The target is an ATP-dependent DNA ligase from Bradyrhizobium.

Target sequence: MAKLAPVGPDWVYEIKHDGYRLMVRKHDDRVRVFTRRGADWTARFPRIIQAARKIKATSFLLDGEGIVYDGKGMPNFALLHSREYDNEVSLCAFDLLELAGTEVRKQPLDERKSLLADLLMKVKDGVEFNEHIEGAGPMIFEHACKLGHEGIVAKRKDLPYESGRSRRWLKIKNPHSPAAKRVEDGSF

Starting nanobody, numbered sequentially along its chain: QVQLVESGGGMVQPGGSLRLSCAASGFIFKFFDMSWVRRAPGKGPEWVSYIKGLDGTTDYADSVKGRFTISRDNAKNTLYLQMNSLKPEDTALYYCARARHYGRGFIYDIWGQGTQVTVSS

The two are predicted to dock like this:
Amino acid sequence: MAKLAPVGPDWVYEIKHDGYRLMVRKHDDRVRVFTRRGADWTARFPRIIQAARKIKATSFLLDGEGIVYDGKGMPNFALLHSREYDNEVSLCAFDLLELAGTEVRKQPLDERKSLLADLLMKVKDGVEFNEHIEGAGPMIFEHACKLGHEGIVAKRKDLPYESGRSRRWLKIKNPHSPAAKRVEDGSF
Amino acid sequence: QVQLVESGGGMVQPGGSLRLSCAASGFIFKFFDMSWVRRAPGKGPEWVSYIKGLDGTTDYADSVKGRFTISRDNAKNTLYLQMNSLKPEDTALYYCARARHYGRGFIYDIWGQGTQVTVSS
Repeated sequence: MAKLAPVGPDWVYEIKHDGYRLMVRKHDDRVRVFTRRGADWTARFPRIIQAARKIKATSFLLDGEGIVYDGKGMPNFALLHSREYDNEVSLCAFDLLELAGTEVRKQPLDERKSLLADLLMKVKDGVEFNEHIEGAGPMIFEHACKLGHEGIVAKRKDLPYESGRSRRWLKIKNPHSPAAKRVEDGSF
Repeated sequence: QVQLVESGGGMVQPGGSLRLSCAASGFIFKFFDMSWVRRAPGKGPEWVSYIKGLDGTTDYADSVKGRFTISRDNAKNTLYLQMNSLKPEDTALYYCARARHYGRGFIYDIWGQGTQVTVSS
């Protein structure tokens, strides 16, 4: 099977970051952070909590990757896994599931990303929008590999949110990344 | 599917008024910013007015400020343009358009078919 990104106008491509999948929920002034498996890690990531409180919307639910940057500005899983840098972990958000009391999981991905980008537009620290591009999958994959990222994720722009592992997400891995070695051998 | 349908155009004398409507369906209207854009005969598209989805902030092209008022009714999924003190140069095909954020900017990704406004004696 070819390890090429799919091509076409229906695809959204984003950088695959090396970290923990996290959900961040805000209701009024209360913010909580959950893992993919439902564990409550709210107390663990104060930088994410402080940033989410400052976002102007009264309620939302974000899906993203909890990451910490090394001295070169790259996500580094070993630093994250060590637990020594929990105060510096930030969220790289790639989806929005609820906004202002309205469920949006059933809306197309490109609409959910539009709402997410608007929501995060003025956020300066702690939560950032995972940038994406439409229509240039092979080019963005080549760029991600040159920078040492884990790879990219290609997603259909017209499909609703799917919980858990989605077969609709195509992960195109950078074979030279540290994450590719760790994931394949089971180390974190 | 996602659709925008304009109505309310017509012929009017200079100094007259018209109210345009744009019915939206297939998306959560209240979350999306909307614009009116017009195309006069023999000319390219000209942005007319903008209204934000949630907070209702508006902006206008200089050529229409004080004469046109954009508004929306989120409960009815409808965008409006009240046009007063119409001039012959306002003659155009008027479109509503949905703005969608893309990167650090936005694009107009959904357009209506347009409604004709003709201002003449």

All structures and binding effects described here came from computed models of the interface, not from measurements.

The first variant, Phe31Tyr/Arg100Gln, was strongly disfavored by the calculation relative to the starting design. Binder Phe31 had rested against target Leu99, Thr102, Val104 and Leu115, while binder Arg100 formed a salt bridge with target Glu134. The variant could not be placed reliably, but a hydroxyl in a mostly nonpolar patch and a lost positive charge were both plausible costs.

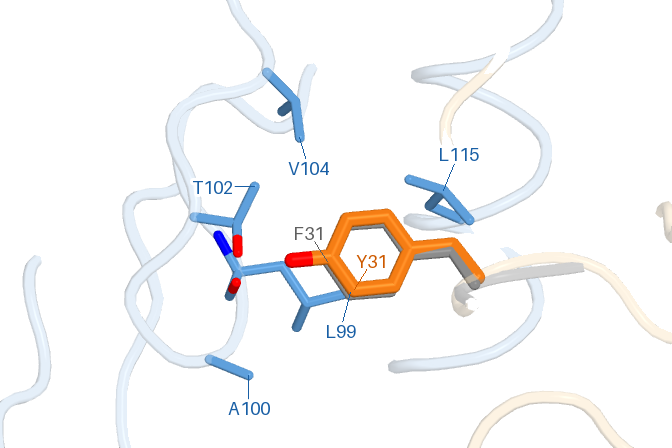
Phe31Tyr is overlaid on the starting pose, with the old side chain gray, the new one orange and target residues including Leu99, Val104 and Leu115 blue. Here and below, any dashes link polar atoms that lie close in one sampled model; some don't hold up in repeat predictions, and the text doesn't count them.

Arg100Leu/Arg104Gly had a large negative predicted effect. These CDR3 arginines had paired with target Glu134 and Glu131, respectively, and neither replacement could form a salt bridge. No dependable pose emerged, and the two losses need not have mattered equally.

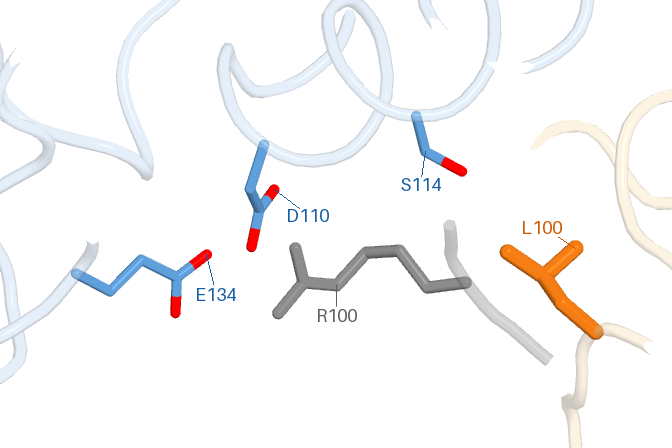
Arg100Leu is superimposed on the starting pose beside target Asp110, Ser114 and Glu134.

Phe31Pro/Phe32Ile was predicted to destabilize the complex greatly. Both CDR1 rings had touched target Leu115, and Phe32 also lay against target Glu111. The new geometry was uncertain, but proline may have distorted the loop, and branched isoleucine may have fitted poorly where a flat ring had been.

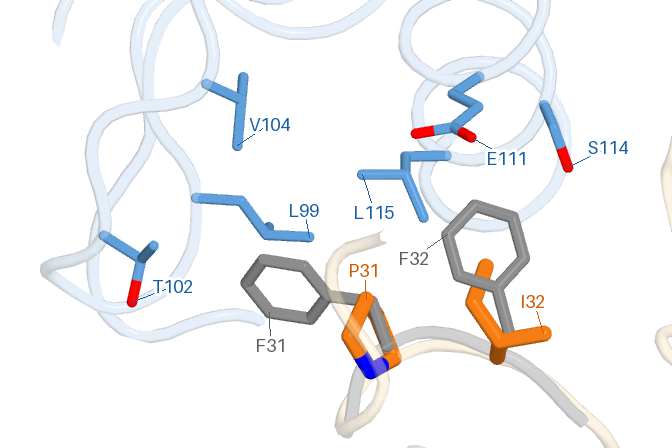
Phe31Pro/Phe32Ile is drawn on the starting pose near target Leu99, Glu111 and Leu115.

The calculation heavily disfavored Phe31Tyr/Arg100Lys and gave it no trustworthy pose. Lysine preserved the charge that had faced target Glu134, so suspicion fell on the tyrosine, whose hydroxyl might be costly to bury among the target's leucines and valine.

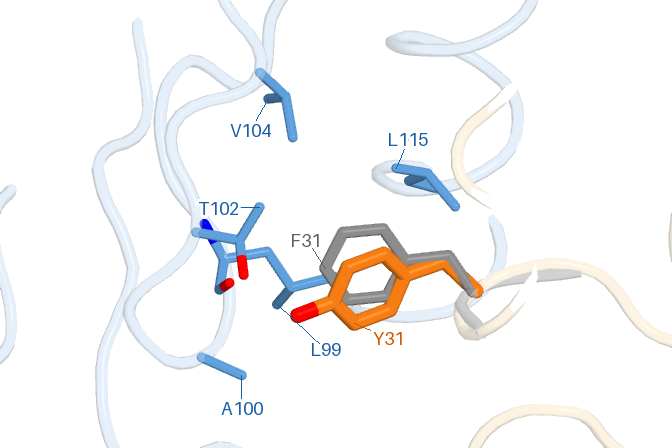
Phe31Tyr is laid onto the starting pose among target Leu99, Thr102, Val104 and Leu115.

For Ile28His/Arg100His/Arg104His, the predicted effect was strongly negative. Binder Ile28 had contacted target Gln107, and the arginines had reached target Glu134 and Glu131. Histidine is shorter than arginine and mostly uncharged at neutral pH, so it probably suited these acids less well, although the new contacts were unresolved.

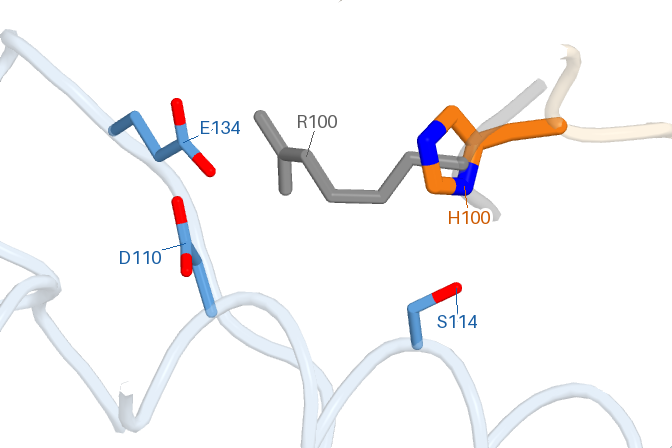
Arg100His is overlaid on the starting pose with target Asp110, Ser114 and Glu134.

Phe31Met/Phe32Leu/Arg98Asn was also sharply disfavored by the calculation. It replaced both rings on target Leu115 and removed the salt bridge from binder Arg98 to target Glu111. Keeping CDR1 hydrophobic was apparently not enough, but without a reliable model the loss could not be divided between shape and charge.

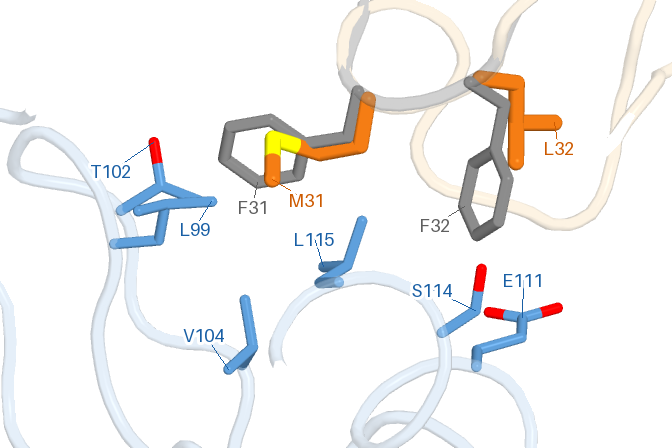
Phe31Met/Phe32Leu is superimposed on the starting pose near target Val104, Glu111 and Leu115.

Phe31Leu/Arg100Met was predicted to be highly destabilizing, and its placement was uncertain. Leucine kept position 31 nonpolar. Methionine offered a long side chain at 100 but no charge for target Glu134, making the missing salt bridge a reasonable suspect.

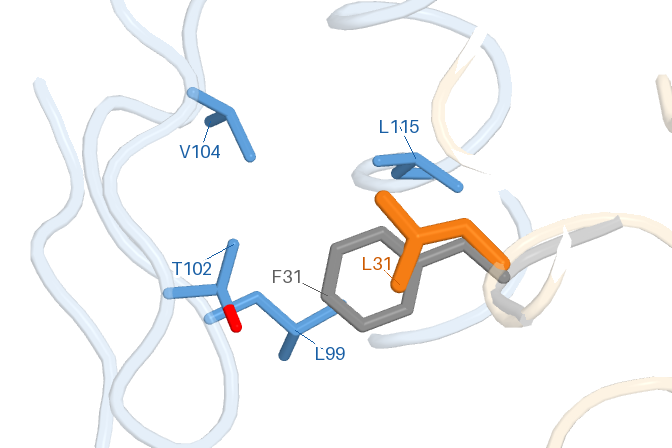
Phe31Leu is drawn on the starting pose against target Leu99, Thr102, Val104 and Leu115.

Lys30Ser/Arg98Glu produced a large negative predicted effect, with no credible pose. Binder Lys30 had hydrogen-bonded to target Thr102, which a short serine might not reach. Glutamate at 98 reversed the charge facing target Glu111, probably turning attraction into repulsion.

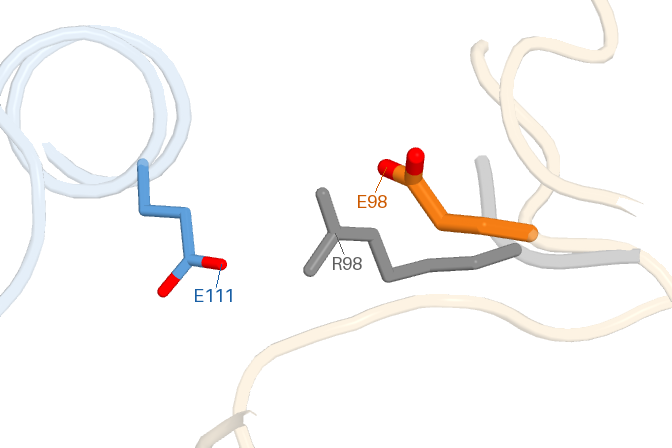
Arg98Glu is laid onto the starting pose next to target Glu111.

Lys52Arg/Arg100Lys was predicted to stabilize the complex and became the current lead. In CDR2, Lys52 had only grazed target Asp118, whereas the longer arginine formed a salt bridge with it. Binder Lys100 gave up arginine's packing against target Asp110 and Ser114 but paired with both Asp110 and Glu134.

These gains seemingly outweighed two costs: binder Tyr102 lost its packing and backbone hydrogen bond with target Glu134, and binder Asp33 came close to the like charge of target Asp118. The tolerance of lysine here also pointed toward tyrosine as the problem in Phe31Tyr/Arg100Lys.

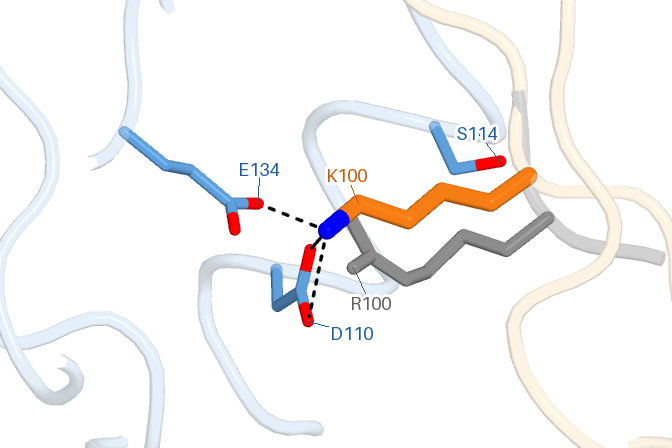
Arg100Lys is shown with target Asp110, Ser114 and Glu134.

Against this lead, Lys30Tyr/Gly103Leu was strongly disfavored by the calculation. Binder Lys30 had supplied the hydrogen bond to target Thr102, and Gly103 had skimmed target Ala117, Phe129 and Glu131. Leucine may have crowded that surface or restricted the bend of CDR3, though the model was too uncertain to tell.

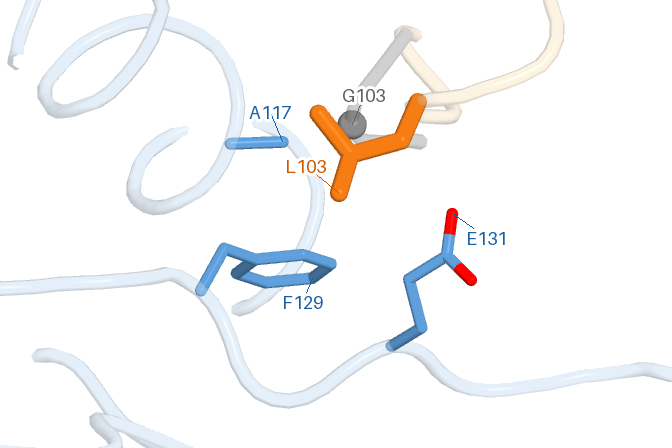
Gly103Leu appears beside target Ala117, Phe129 and Glu131.

A large destabilization was predicted for Phe32Lys/Leu54Phe/Arg98Leu. The mutations put a charge where a ring had covered target Leu115, enlarged a side chain lightly touching target Leu99, Asp118 and Leu119, and removed the arginine paired with target Glu111. Any could have contributed, and no convincing pose distinguished them.

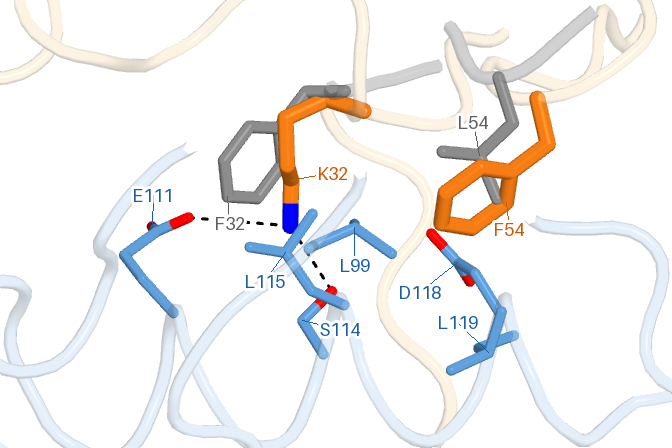
Phe32Lys/Leu54Phe is shown near target Leu99, Glu111, Leu115 and Leu119.

The predicted effect of Phe31Leu/Leu54Val/Lys100Leu was severely negative. Leucine at 100 could not keep the salt bridges to target Asp110 and Glu134. Shortening binder residue 54 may also have drawn it away from target Leu99 and Leu119, but the new arrangement remained undefined.

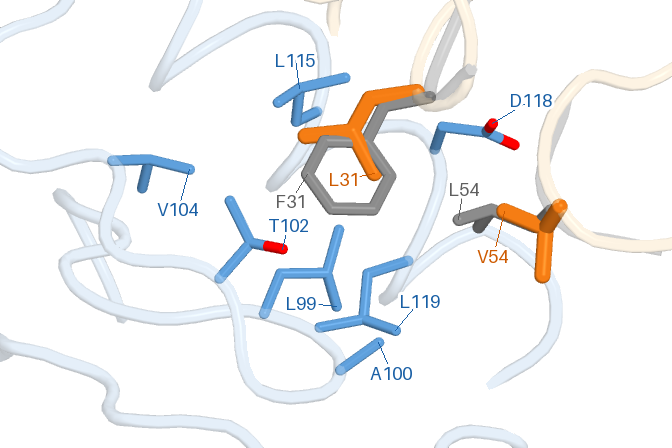
Phe31Leu/Leu54Val is overlaid on the lead's pose near target Leu99, Leu115 and Leu119.

Lys100His/His101Gln was disfavored by a wide margin in the calculation and could not be positioned reliably. Besides giving up the charge at 100, it replaced a ring that had lain against target Ser114, Ala117 and Asp118. Glutamine could in principle retain the backbone hydrogen bond to Ser114, but perhaps not that packing along the helix.

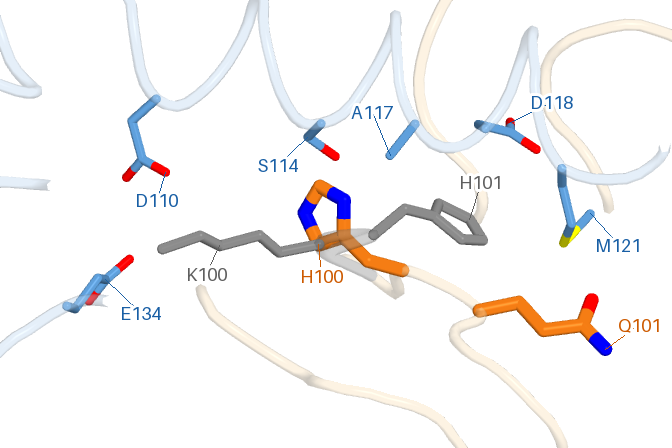
Lys100His/His101Gln is superimposed on the lead's pose with target Asp110, Ser114, Asp118 and Glu134.

Lys100Arg/Arg104Gly/Phe106Leu had a positive predicted effect and became the current lead, retaining Arg52. The restored Arg100 packed against target Asp110 and Ser114 and formed a salt bridge only with Glu134. Binder Arg104 had by now merely brushed target Glu131, so glycine probably sacrificed little, and neither residue at 106 made steady contact.

Elsewhere, binder Arg52 gained a hydrogen bond to the backbone of target Asp118, while binder Tyr102 recovered its bond to the Glu134 backbone and met target His132. CDR3 may have settled differently, but no single mutation could be credited.

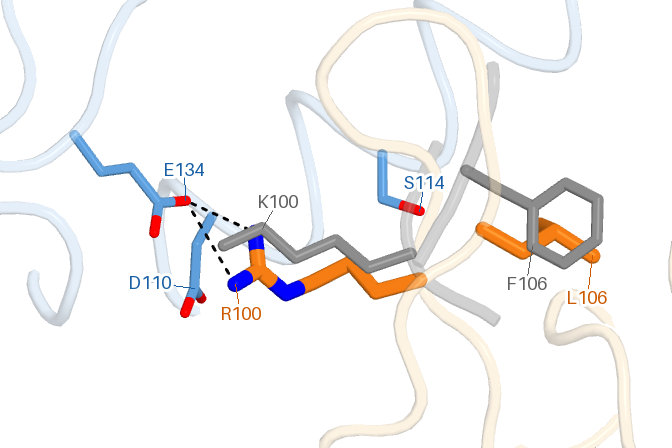
Lys100Arg/Phe106Leu is shown with target Asp110, Ser114 and Glu134.

Phe31Leu/Phe32Tyr/Arg100Met was predicted to destabilize the complex severely, leaving no dependable pose. Methionine again removed the charge facing target Glu134, and tyrosine added a possibly unwelcome hydroxyl to the ring that had contacted target Glu111 and Leu115.

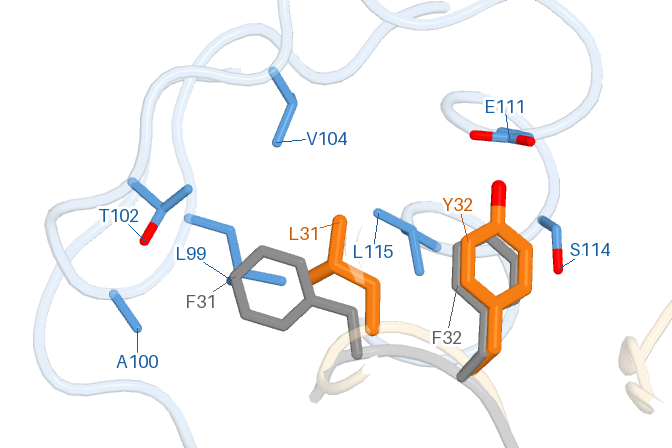
Phe31Leu/Phe32Tyr is drawn on the lead's pose near target Leu99, Glu111 and Leu115.

Phe31Leu/Asp33Ser was favored by the calculation and became the current lead. Binder Leu31 lost target Val104 but kept Leu99, Thr102 and Leu115. Neutral Ser33 only grazed target Asp118, presumably relieving the repulsion between aspartates. Binder Lys30 now packed against target Thr102, and binder Leu54 against target Leu99 and Leu119. Every earlier variant containing Phe31Leu had also lost the charge at 100, so leucine may have been acceptable all along, though it was never tested alone.

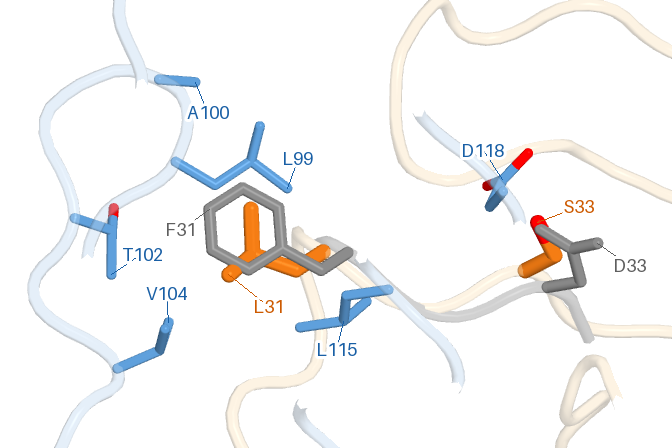
Phe31Leu/Asp33Ser appears with target Leu99, Thr102, Leu115 and Asp118.

This variant was the best overall and was strongly favored over the start in the predictions. It carried Phe31Leu/Asp33Ser/Lys52Arg/Arg104Gly/Phe106Leu and had a confidently modelled interface.

Final sequence: QVQLVESGGGMVQPGGSLRLSCAASGFIFKLFSMSWVRRAPGKGPEWVSYIRGLDGTTDYADSVKGRFTISRDNAKNTLYLQMNSLKPEDTALYYCARARHYGGGLIYDIWGQGTQVTVSS

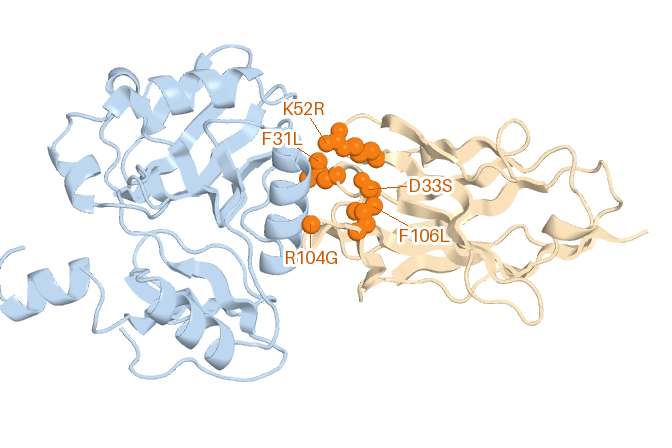
The final complex is shown with the target pale blue, the binder pale orange and side chains differing from the start as orange spheres.

Against this target, the predictions favored nonpolar packing flanked by positive charges. Binder positions 31 (leucine or phenylalanine), 32 (phenylalanine) and 54 (leucine) covered the patch around target Leu99, Leu115 and Leu119. Binder Arg52, Arg98 and arginine or lysine at 100 paired with target Asp118, Glu111 and Glu134, respectively. Binder His101 lay along the target helix, while Ile28 and Lys30 met the loop around target Thr102.

The best design also had a small neutral residue at 33 and did without arginine at 104. The predictions argued against an acid near target Asp118, losing the positive charge at 98 or 100, and putting tyrosine or proline at 31 or replacing Phe32, although each of these lessons came from mutations made in combination.